Designing a minibinder for ribosomal protein eL30

The binder covers a mostly helical surface of large ribosomal subunit protein eL30 from Pyrobaculum calidifontis, where exposed leucines and aromatic rings lie among charged side chains. The starting design has 70 residues and meets this surface with two helices and an N-terminal loop.

Target sequence: MIDIGRELQVAINTGKVIIGLRETKKSLLTGAPKLVIIAANAPRWAREDIEYYAKLAGVPIFTFPGSSIELGAAAKRPHKIMALAVVDPGQSEILKLVEHA

Starting binder sequence: EEEEEEYEDGLENEEEREFSKYARRVVKKEVRRLSKIFGLSPEQAKELEMELLLQAWAAFDALEELRAAQ

Predicted structure:
């Protein structure tokens, strides 16, 4: 089992992660992200938006098993995070969240 | 720890929500129209859709900056 919070921290520290709903959508349009993580409590309009942009960009989505408050805490940020995009996993194994056997 | 409302996250931004709906609708219509005129492949249409959406968000950001300067 992957420790999502730990791998997210490694990705932030050694790779490149874009934080925020609007910034995630904009980054998807540039083709940079490899993974989108969205909070479990994301309202339907935000999730549908992310699904649309991610499908357009060909990027998988992972639903973080917690609220936007908990996702913010996992990223060590003083605010809620509804969504984030992993552009570069760095030394993390974060992309394994969407790997299938 | 409770998040302060002064941070921008998009959870409660009704203007962004409405703009997103508008932009998706307008861009899809324009891509459909231009695809017919120029005979775009599915891949070309997708790239055009992404480019037009990116420009739409750039305009939205610019408008917010203009309004904030007042």
């Amino acid at each position: 089992m992957i420790d999502i919070g730990r791998e997210l921290q490694v990705a932030i520290n050694t790779g490149k992660v874009i934080i925020g709903l609007r910034e995630t959508k904009k980054s998807l349009l540039t083709g940079a992200p490899k993974l989108v993580i969205i909070a479990a409590n994301a309202p339907r309009w935000a999730r549908e938006d992310i699904e649309y942009y991610a499908k357009l960009a060909g990027v998988p989505i992972f639903t973080f098993p917690g609220s936007s408050i908990e996702l913010g805490a996992a990223a060590k940020r003083p605010h809620k995070i509804m969504a984030l995009a992993v552009v570069d996993p760095g030394q993390s194994e974060i992309l394994k969240l969407v790997e299938h056997a | 720890e409770e998040e302060e409302e002064e941070y921008e996250d998009g959870l409660e931004n009704e203007e962004e929500r409405e703009f997103s709906k508008y932009a998706r609708r307008v861009v899809k219509k324009e891509v459909r129209r231009l695809s017919k005129i120029f005979g775009l492949s599915p891949e070309q249409a997708k790239e055009l859709e992404m480019e037009l959406l990116l420009q739409a968000w750039a305009a939205f950001d610019a408008l917010e900056e203009l309004r904030a300067a007042q």

All structures, and all verdicts on whether binding rises, falls or holds, come from computation rather than measurement.

1. What does E3Y+R24Y do to the starting design? It is predicted to diminish binding. In binder helix 1, Arg24 forms a salt bridge with target Asp49 and rests against target Tyr52, whereas tyrosine keeps only the packing. Loop position 3 has no lasting contact either way, so the lost charge pair is the likelier cause.

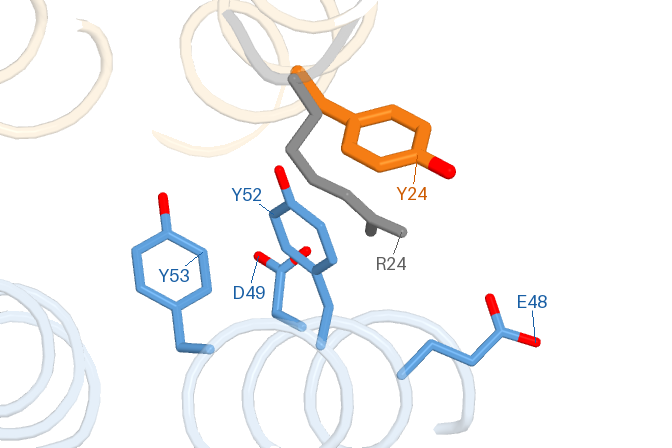
R24Y beside target Glu48, Asp49, Tyr52 and Tyr53, with the old side chain gray, the new one orange and target residues blue. Only one of the repeated predictions is pictured each time, with dashes for its possible hydrogen bonds; a bond that most other predictions lack is treated as absent in the text.

2. How does W57Q fare in helix 2? This substitution is predicted to diminish binding. The binder's Trp57 lies against target Arg22, Lys25 and Lys26 and hydrogen-bonds to target Tyr53, while glutamine touches only Lys26. A broad ring probably suits the long hydrocarbon stems of these basic residues.

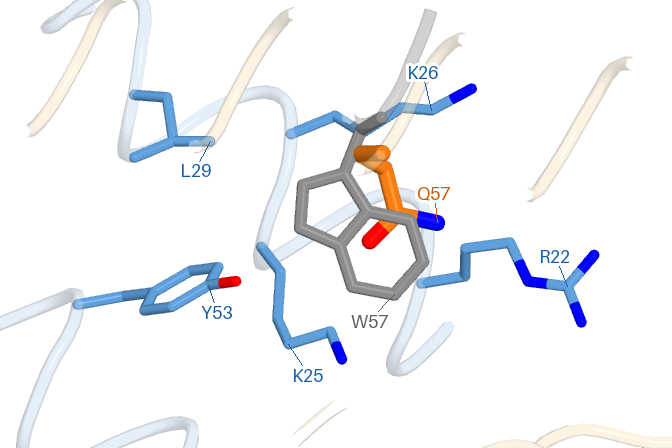
W57Q with target Arg22, Lys25, Lys26 and Tyr53.

3. What about K46W, earlier in the same helix? Binding is predicted to diminish. Both side chains contact target Leu56, and tryptophan adds a hydrogen bond to its backbone, so the contacts do not explain the decline.

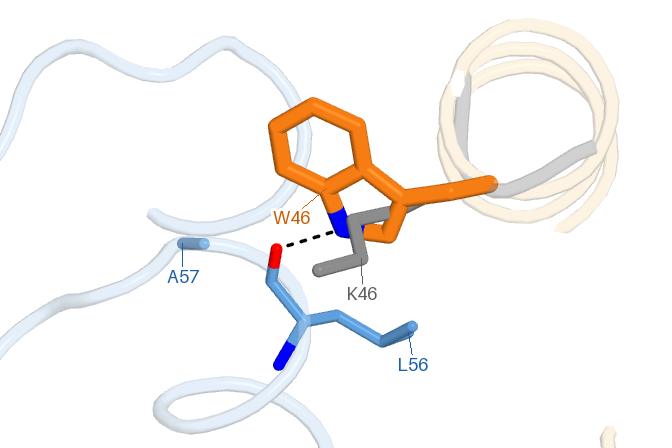
K46W near target Leu56 and Ala57.

4. Does Y7E+E8D+N13L make a difference? Predicted binding is about the same, and the starting design remains the running best. The binder's loop gives up the contact of Tyr7 with target His79, while position 8 stays unengaged. In helix 1, the new Leu13 only grazes target Trp45.

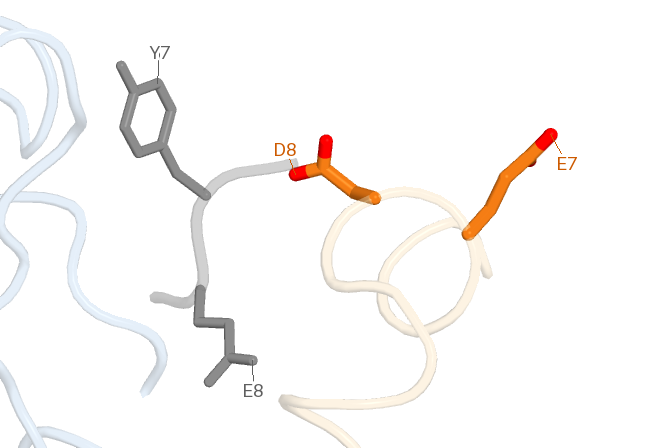
Y7E+E8D, with the old binder laid onto the new pose.

5. What happens with N13L alone? It is predicted to boost binding and becomes the running best. Where asparagine had no stable partner, leucine settles against target Trp45 and Met82, plausibly shielding their nonpolar surfaces from water. The binder's loop also gains hydrogen bonds to target Ser68 and Lys80. The loop substitutions in the previous variant apparently masked this benefit.

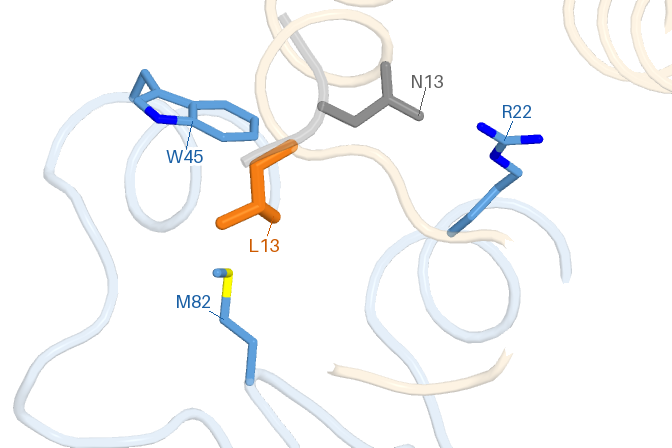
N13L with target Arg22, Trp45 and Met82.

6. With Leu13 in place, what follows from E8D+A58N? The pair is predicted to diminish binding slightly. The binder's Glu8 now touches target Gly20 and His79 and hydrogen-bonds to the backbone of target Leu21, but the shorter aspartate keeps only His79. In helix 2, Asn58 gains a hydrogen bond to target Lys26, perhaps too little to offset the rearranged loop.

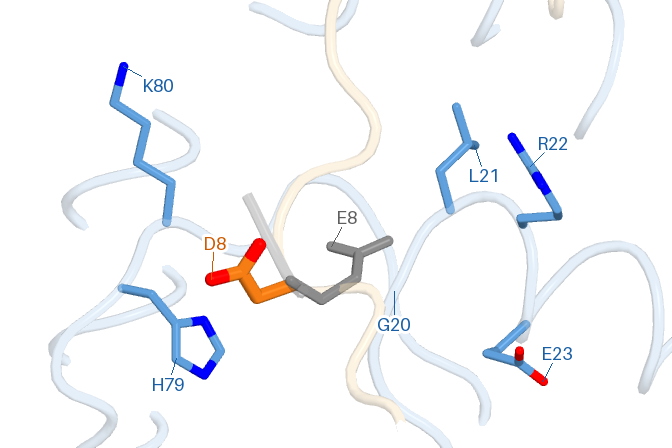
E8D near target Gly20, Leu21 and His79.

7. Where does Y7D+E16W+S20D lead? It is predicted to leave binding roughly unchanged and is set aside. The binder's Asp7 trades tyrosine's broad packing for a salt bridge with target Lys80. In helix 1, Trp16 lies against target Leu21, Arg22 and Lys25 but lacks glutamate's salt bridges. Binder Asp20 pairs with target Lys25, yet puts a negative charge beside target Asp49, formerly serine's hydrogen-bond partner. Gains and losses may cancel.

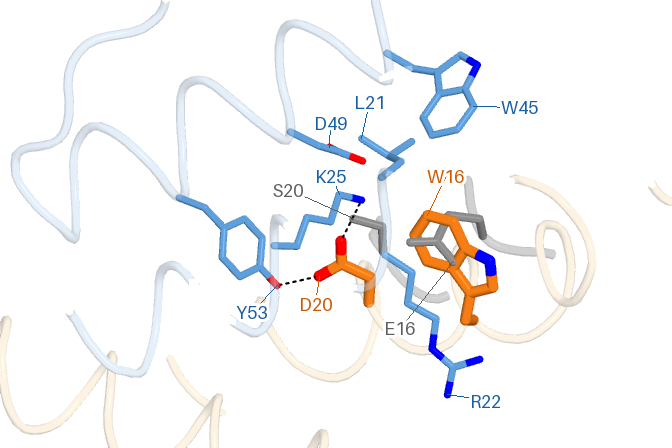
E16W+S20D with target Leu21, Arg22, Lys25, Asp49 and Tyr53.

8. What is the effect of F19Q+W57Y? A slight boost in binding is predicted, and both substitutions are carried forward. In helix 1, Gln19 hydrogen-bonds to target Arg22, where phenylalanine made no lasting contact. Binder Tyr57 keeps a ring against target Arg22 and Lys26, packs with target Tyr53 and hydrogen-bonds to target Lys25. Either substitution could account for the gain.

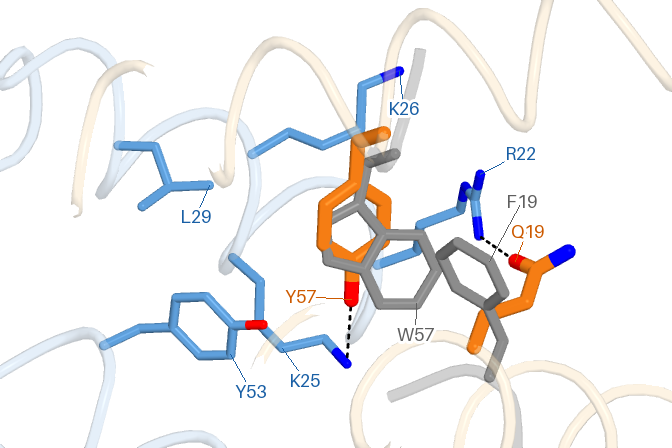
F19Q+W57Y with target Arg22, Lys25, Lys26 and Tyr53.

9. Does E4V, in the loop, alter the picture? It is predicted to preserve binding, and the running best stands. Neighbouring contacts shift, but neither glutamate nor valine holds on to the target, which may explain the indifference.

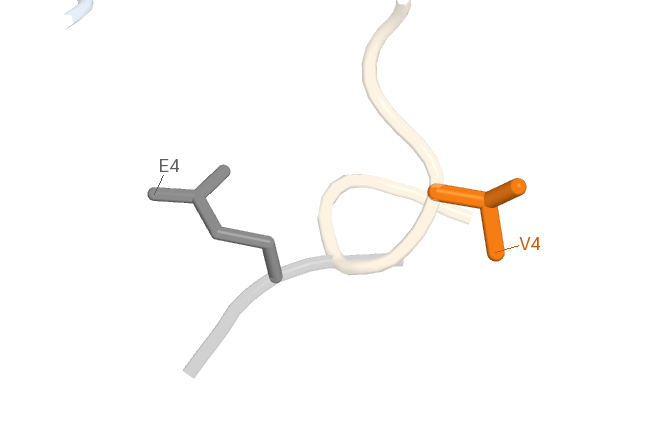
E4V, with the old binder superimposed on the new pose.

10. How does L13K+R17F+E49V compare? This variant is predicted to diminish binding. Binder Lys13 retains target Trp45 but loses target Met82, and Phe17 stays on Trp45 while also meeting target Asp49. In helix 2, Val49 still touches target Leu56 but cannot make glutamate's hydrogen bond to target Tyr52. That loss, or a charge on the nonpolar patch, could be responsible.

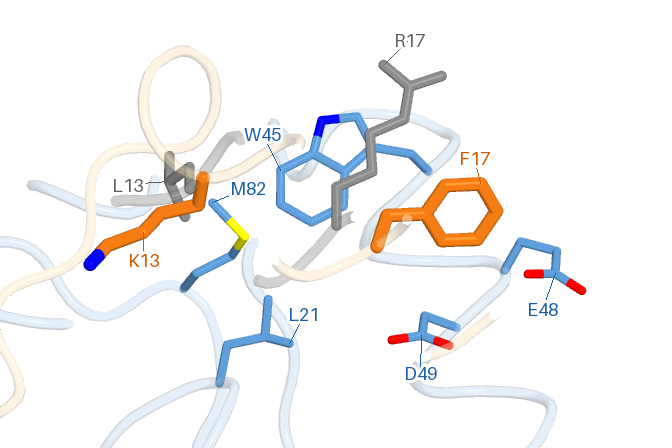
L13K+R17F near target Trp45, Asp49 and Met82.

11. What comes of E8D+E49R? Predicted binding holds about level, so neither is kept. Binder Arg49 contacts target Leu56 without the hydrogen bond to target Tyr52. Loop position 8, unengaged in the running best, merely brushes target Lys80 as aspartate. Binder Leu13 also loses its packing, so the contacts do not readily explain the even result.

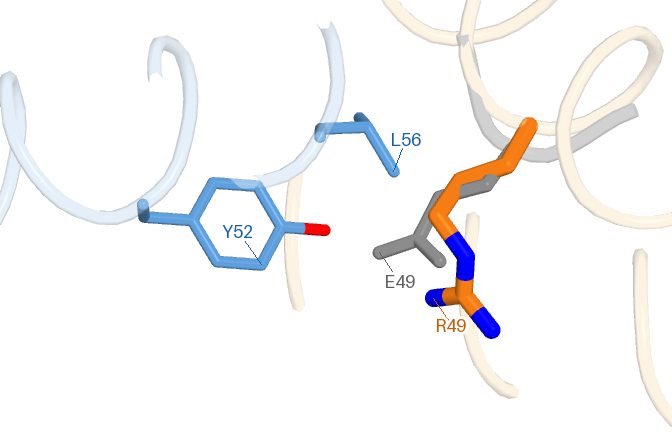
E49R beside target Tyr52 and Leu56.

12. And E6L+K46R+E49R? Together they are predicted to boost binding slightly, giving a new running best. Binder position 6 exchanges a salt bridge with target Lys80 for a hydrogen bond between their backbones, and neighbouring Tyr7 engages target Ser68, Lys80 and Met82. Both new arginines rest on target Leu56, with Arg46 adding a hydrogen bond to its backbone and Arg49 keeping the one to target Tyr52. No single substitution can take the credit.

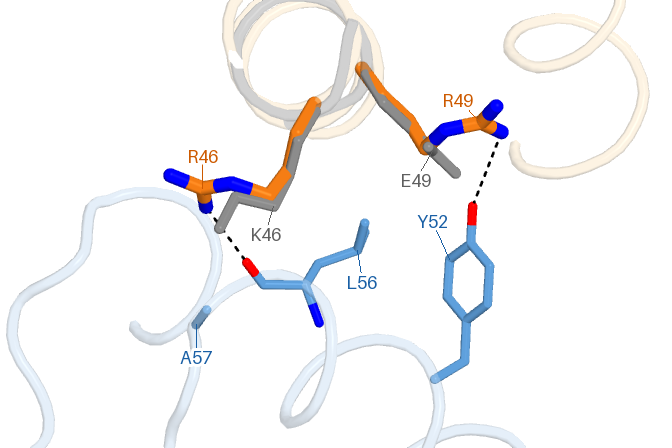
K46R+E49R with target Tyr52, Leu56 and Ala57.

13. What does E51Y+L53Y+L54F do in helix 2? It is predicted to diminish binding. Position 51 stays out of contact. The tyrosine replacing binder Leu53 keeps target Leu29, Tyr52 and Tyr53, adding Leu56 and a hydrogen bond to Tyr52. Binder Phe54 reaches target Lys26 as well as Leu29 and Thr30. Despite touching more, the rings may fit less comfortably than leucines, and binder Tyr7 loses its recent contacts.

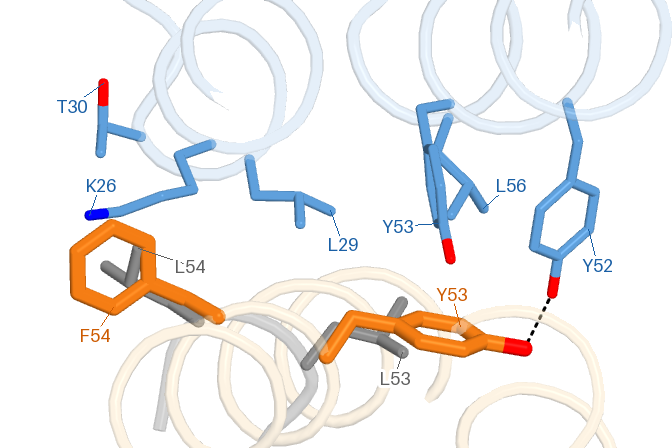
L53Y+L54F with target Lys26, Leu29, Thr30, Tyr52 and Leu56.

14. How does R17K+L53H+Y57W turn out? Binding is predicted to diminish sharply. Binder Lys17 still meets target Trp45, while Trp57 lacks tyrosine's contact with target Leu29 and its hydrogen bond to target Lys25. Binder His53 keeps leucine's neighbours and hydrogen-bonds to target Tyr52 and Tyr53. Burying this polar ring may cost more than those bonds repay, although it is not tested alone.

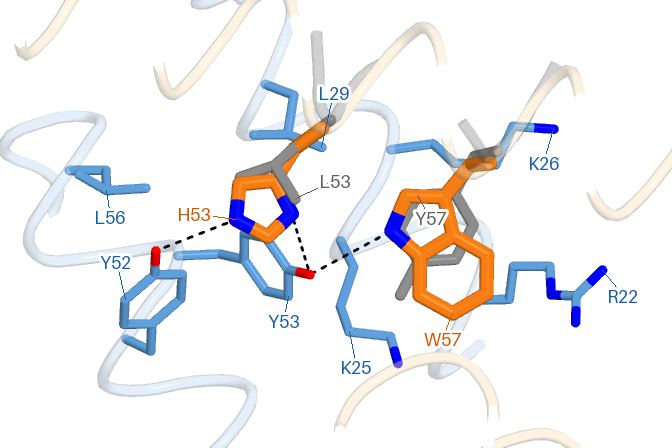
L53H+Y57W with target Lys25, Leu29, Tyr52 and Tyr53.

15. What results from L6E+Y22M+R49E? The prediction is for little change in binding, and the running best stays. Binder Glu6 loses the backbone bond to target Lys80, and position 22 in helix 1 remains away from the interface. Binder Glu49 contacts target Tyr52 and Leu56 just as arginine does, suggesting that reach and hydrogen bonding matter more here than charge.

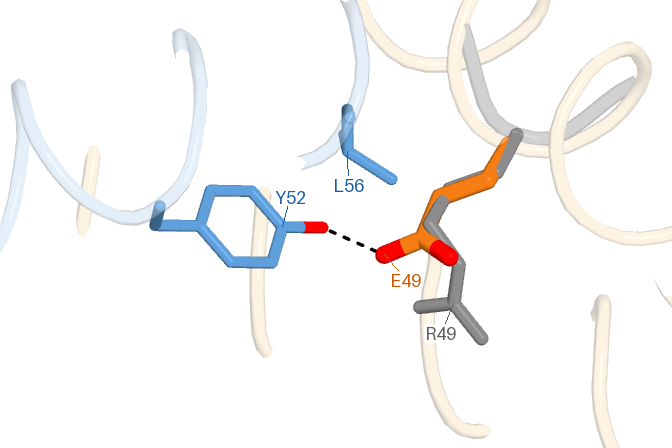
R49E beside target Tyr52 and Leu56.

16. What does L6E+Y57W bring? It is predicted to keep binding about the same and is not adopted. Binder Glu6 forms a salt bridge with target Lys80 in place of the backbone bond. Like tyrosine, binder Trp57 covers target Arg22 and Lys26 and hydrogen-bonds to target Tyr53. Either ring seems acceptable, which points to L53H, or possibly R17K, for the drop in variant 14.

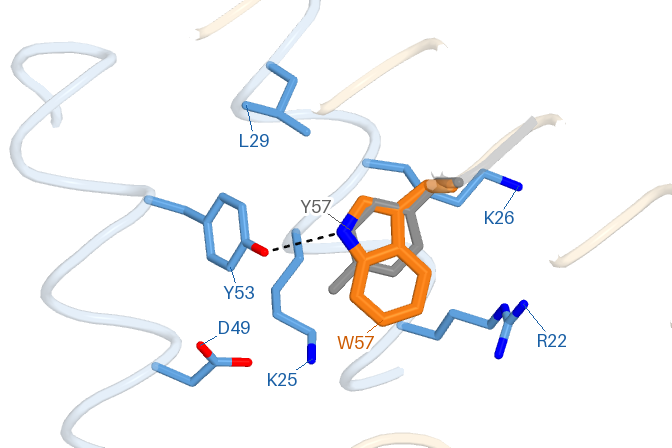
Y57W with target Arg22, Lys25, Lys26 and Tyr53.

The best design overall is variant 12, which carries E6L+N13L+F19Q+K46R+E49R+W57Y. It is predicted to bind far better than the start, with a confidently modelled interface.

Final binder sequence: EEEEELYEDGLELEEEREQSKYARRVVKKEVRRLSKIFGLSPEQARELRMELLLQAYAAFDALEELRAAQ

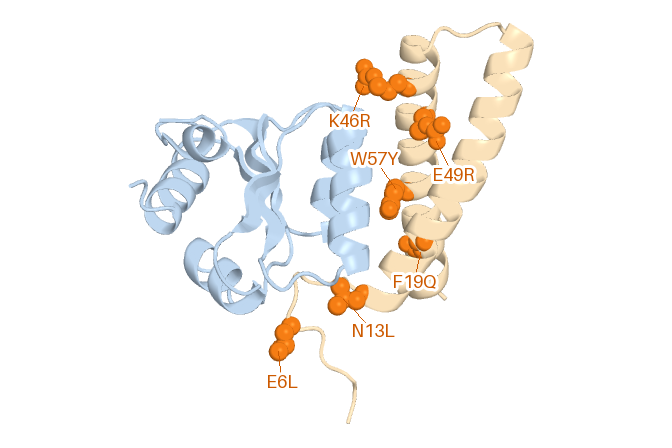
The final complex, with the target pale blue, the binder pale orange and side chains that differ from the start as orange spheres.

Against this target, the predictions favor nonpolar packing bordered by polar partners. The clearest evidence supports leucine at binder position 13, over target Trp45 and Met82, and tyrosine or tryptophan at 57, against target Arg22 and Lys26. Binder Met50, Leu53 and Leu54 surround target Leu29. Around them, binder Glu16 and Asp61 pair with the target's basic residues, Gln19 hydrogen-bonds to target Arg22, and binder Arg24 bridges to target Glu48 and Asp49. Long polar side chains appear to suit binder positions 46 and 49, while loop contacts shift often and are a weaker guide.

The predictions argue against glutamine at binder position 57 and tryptophan at 46. Less certainly, since these came in combinations, they also disfavor rings in place of the leucines at 53 and 54, a charge at 13, valine at 49 and loss of the arginine at 24.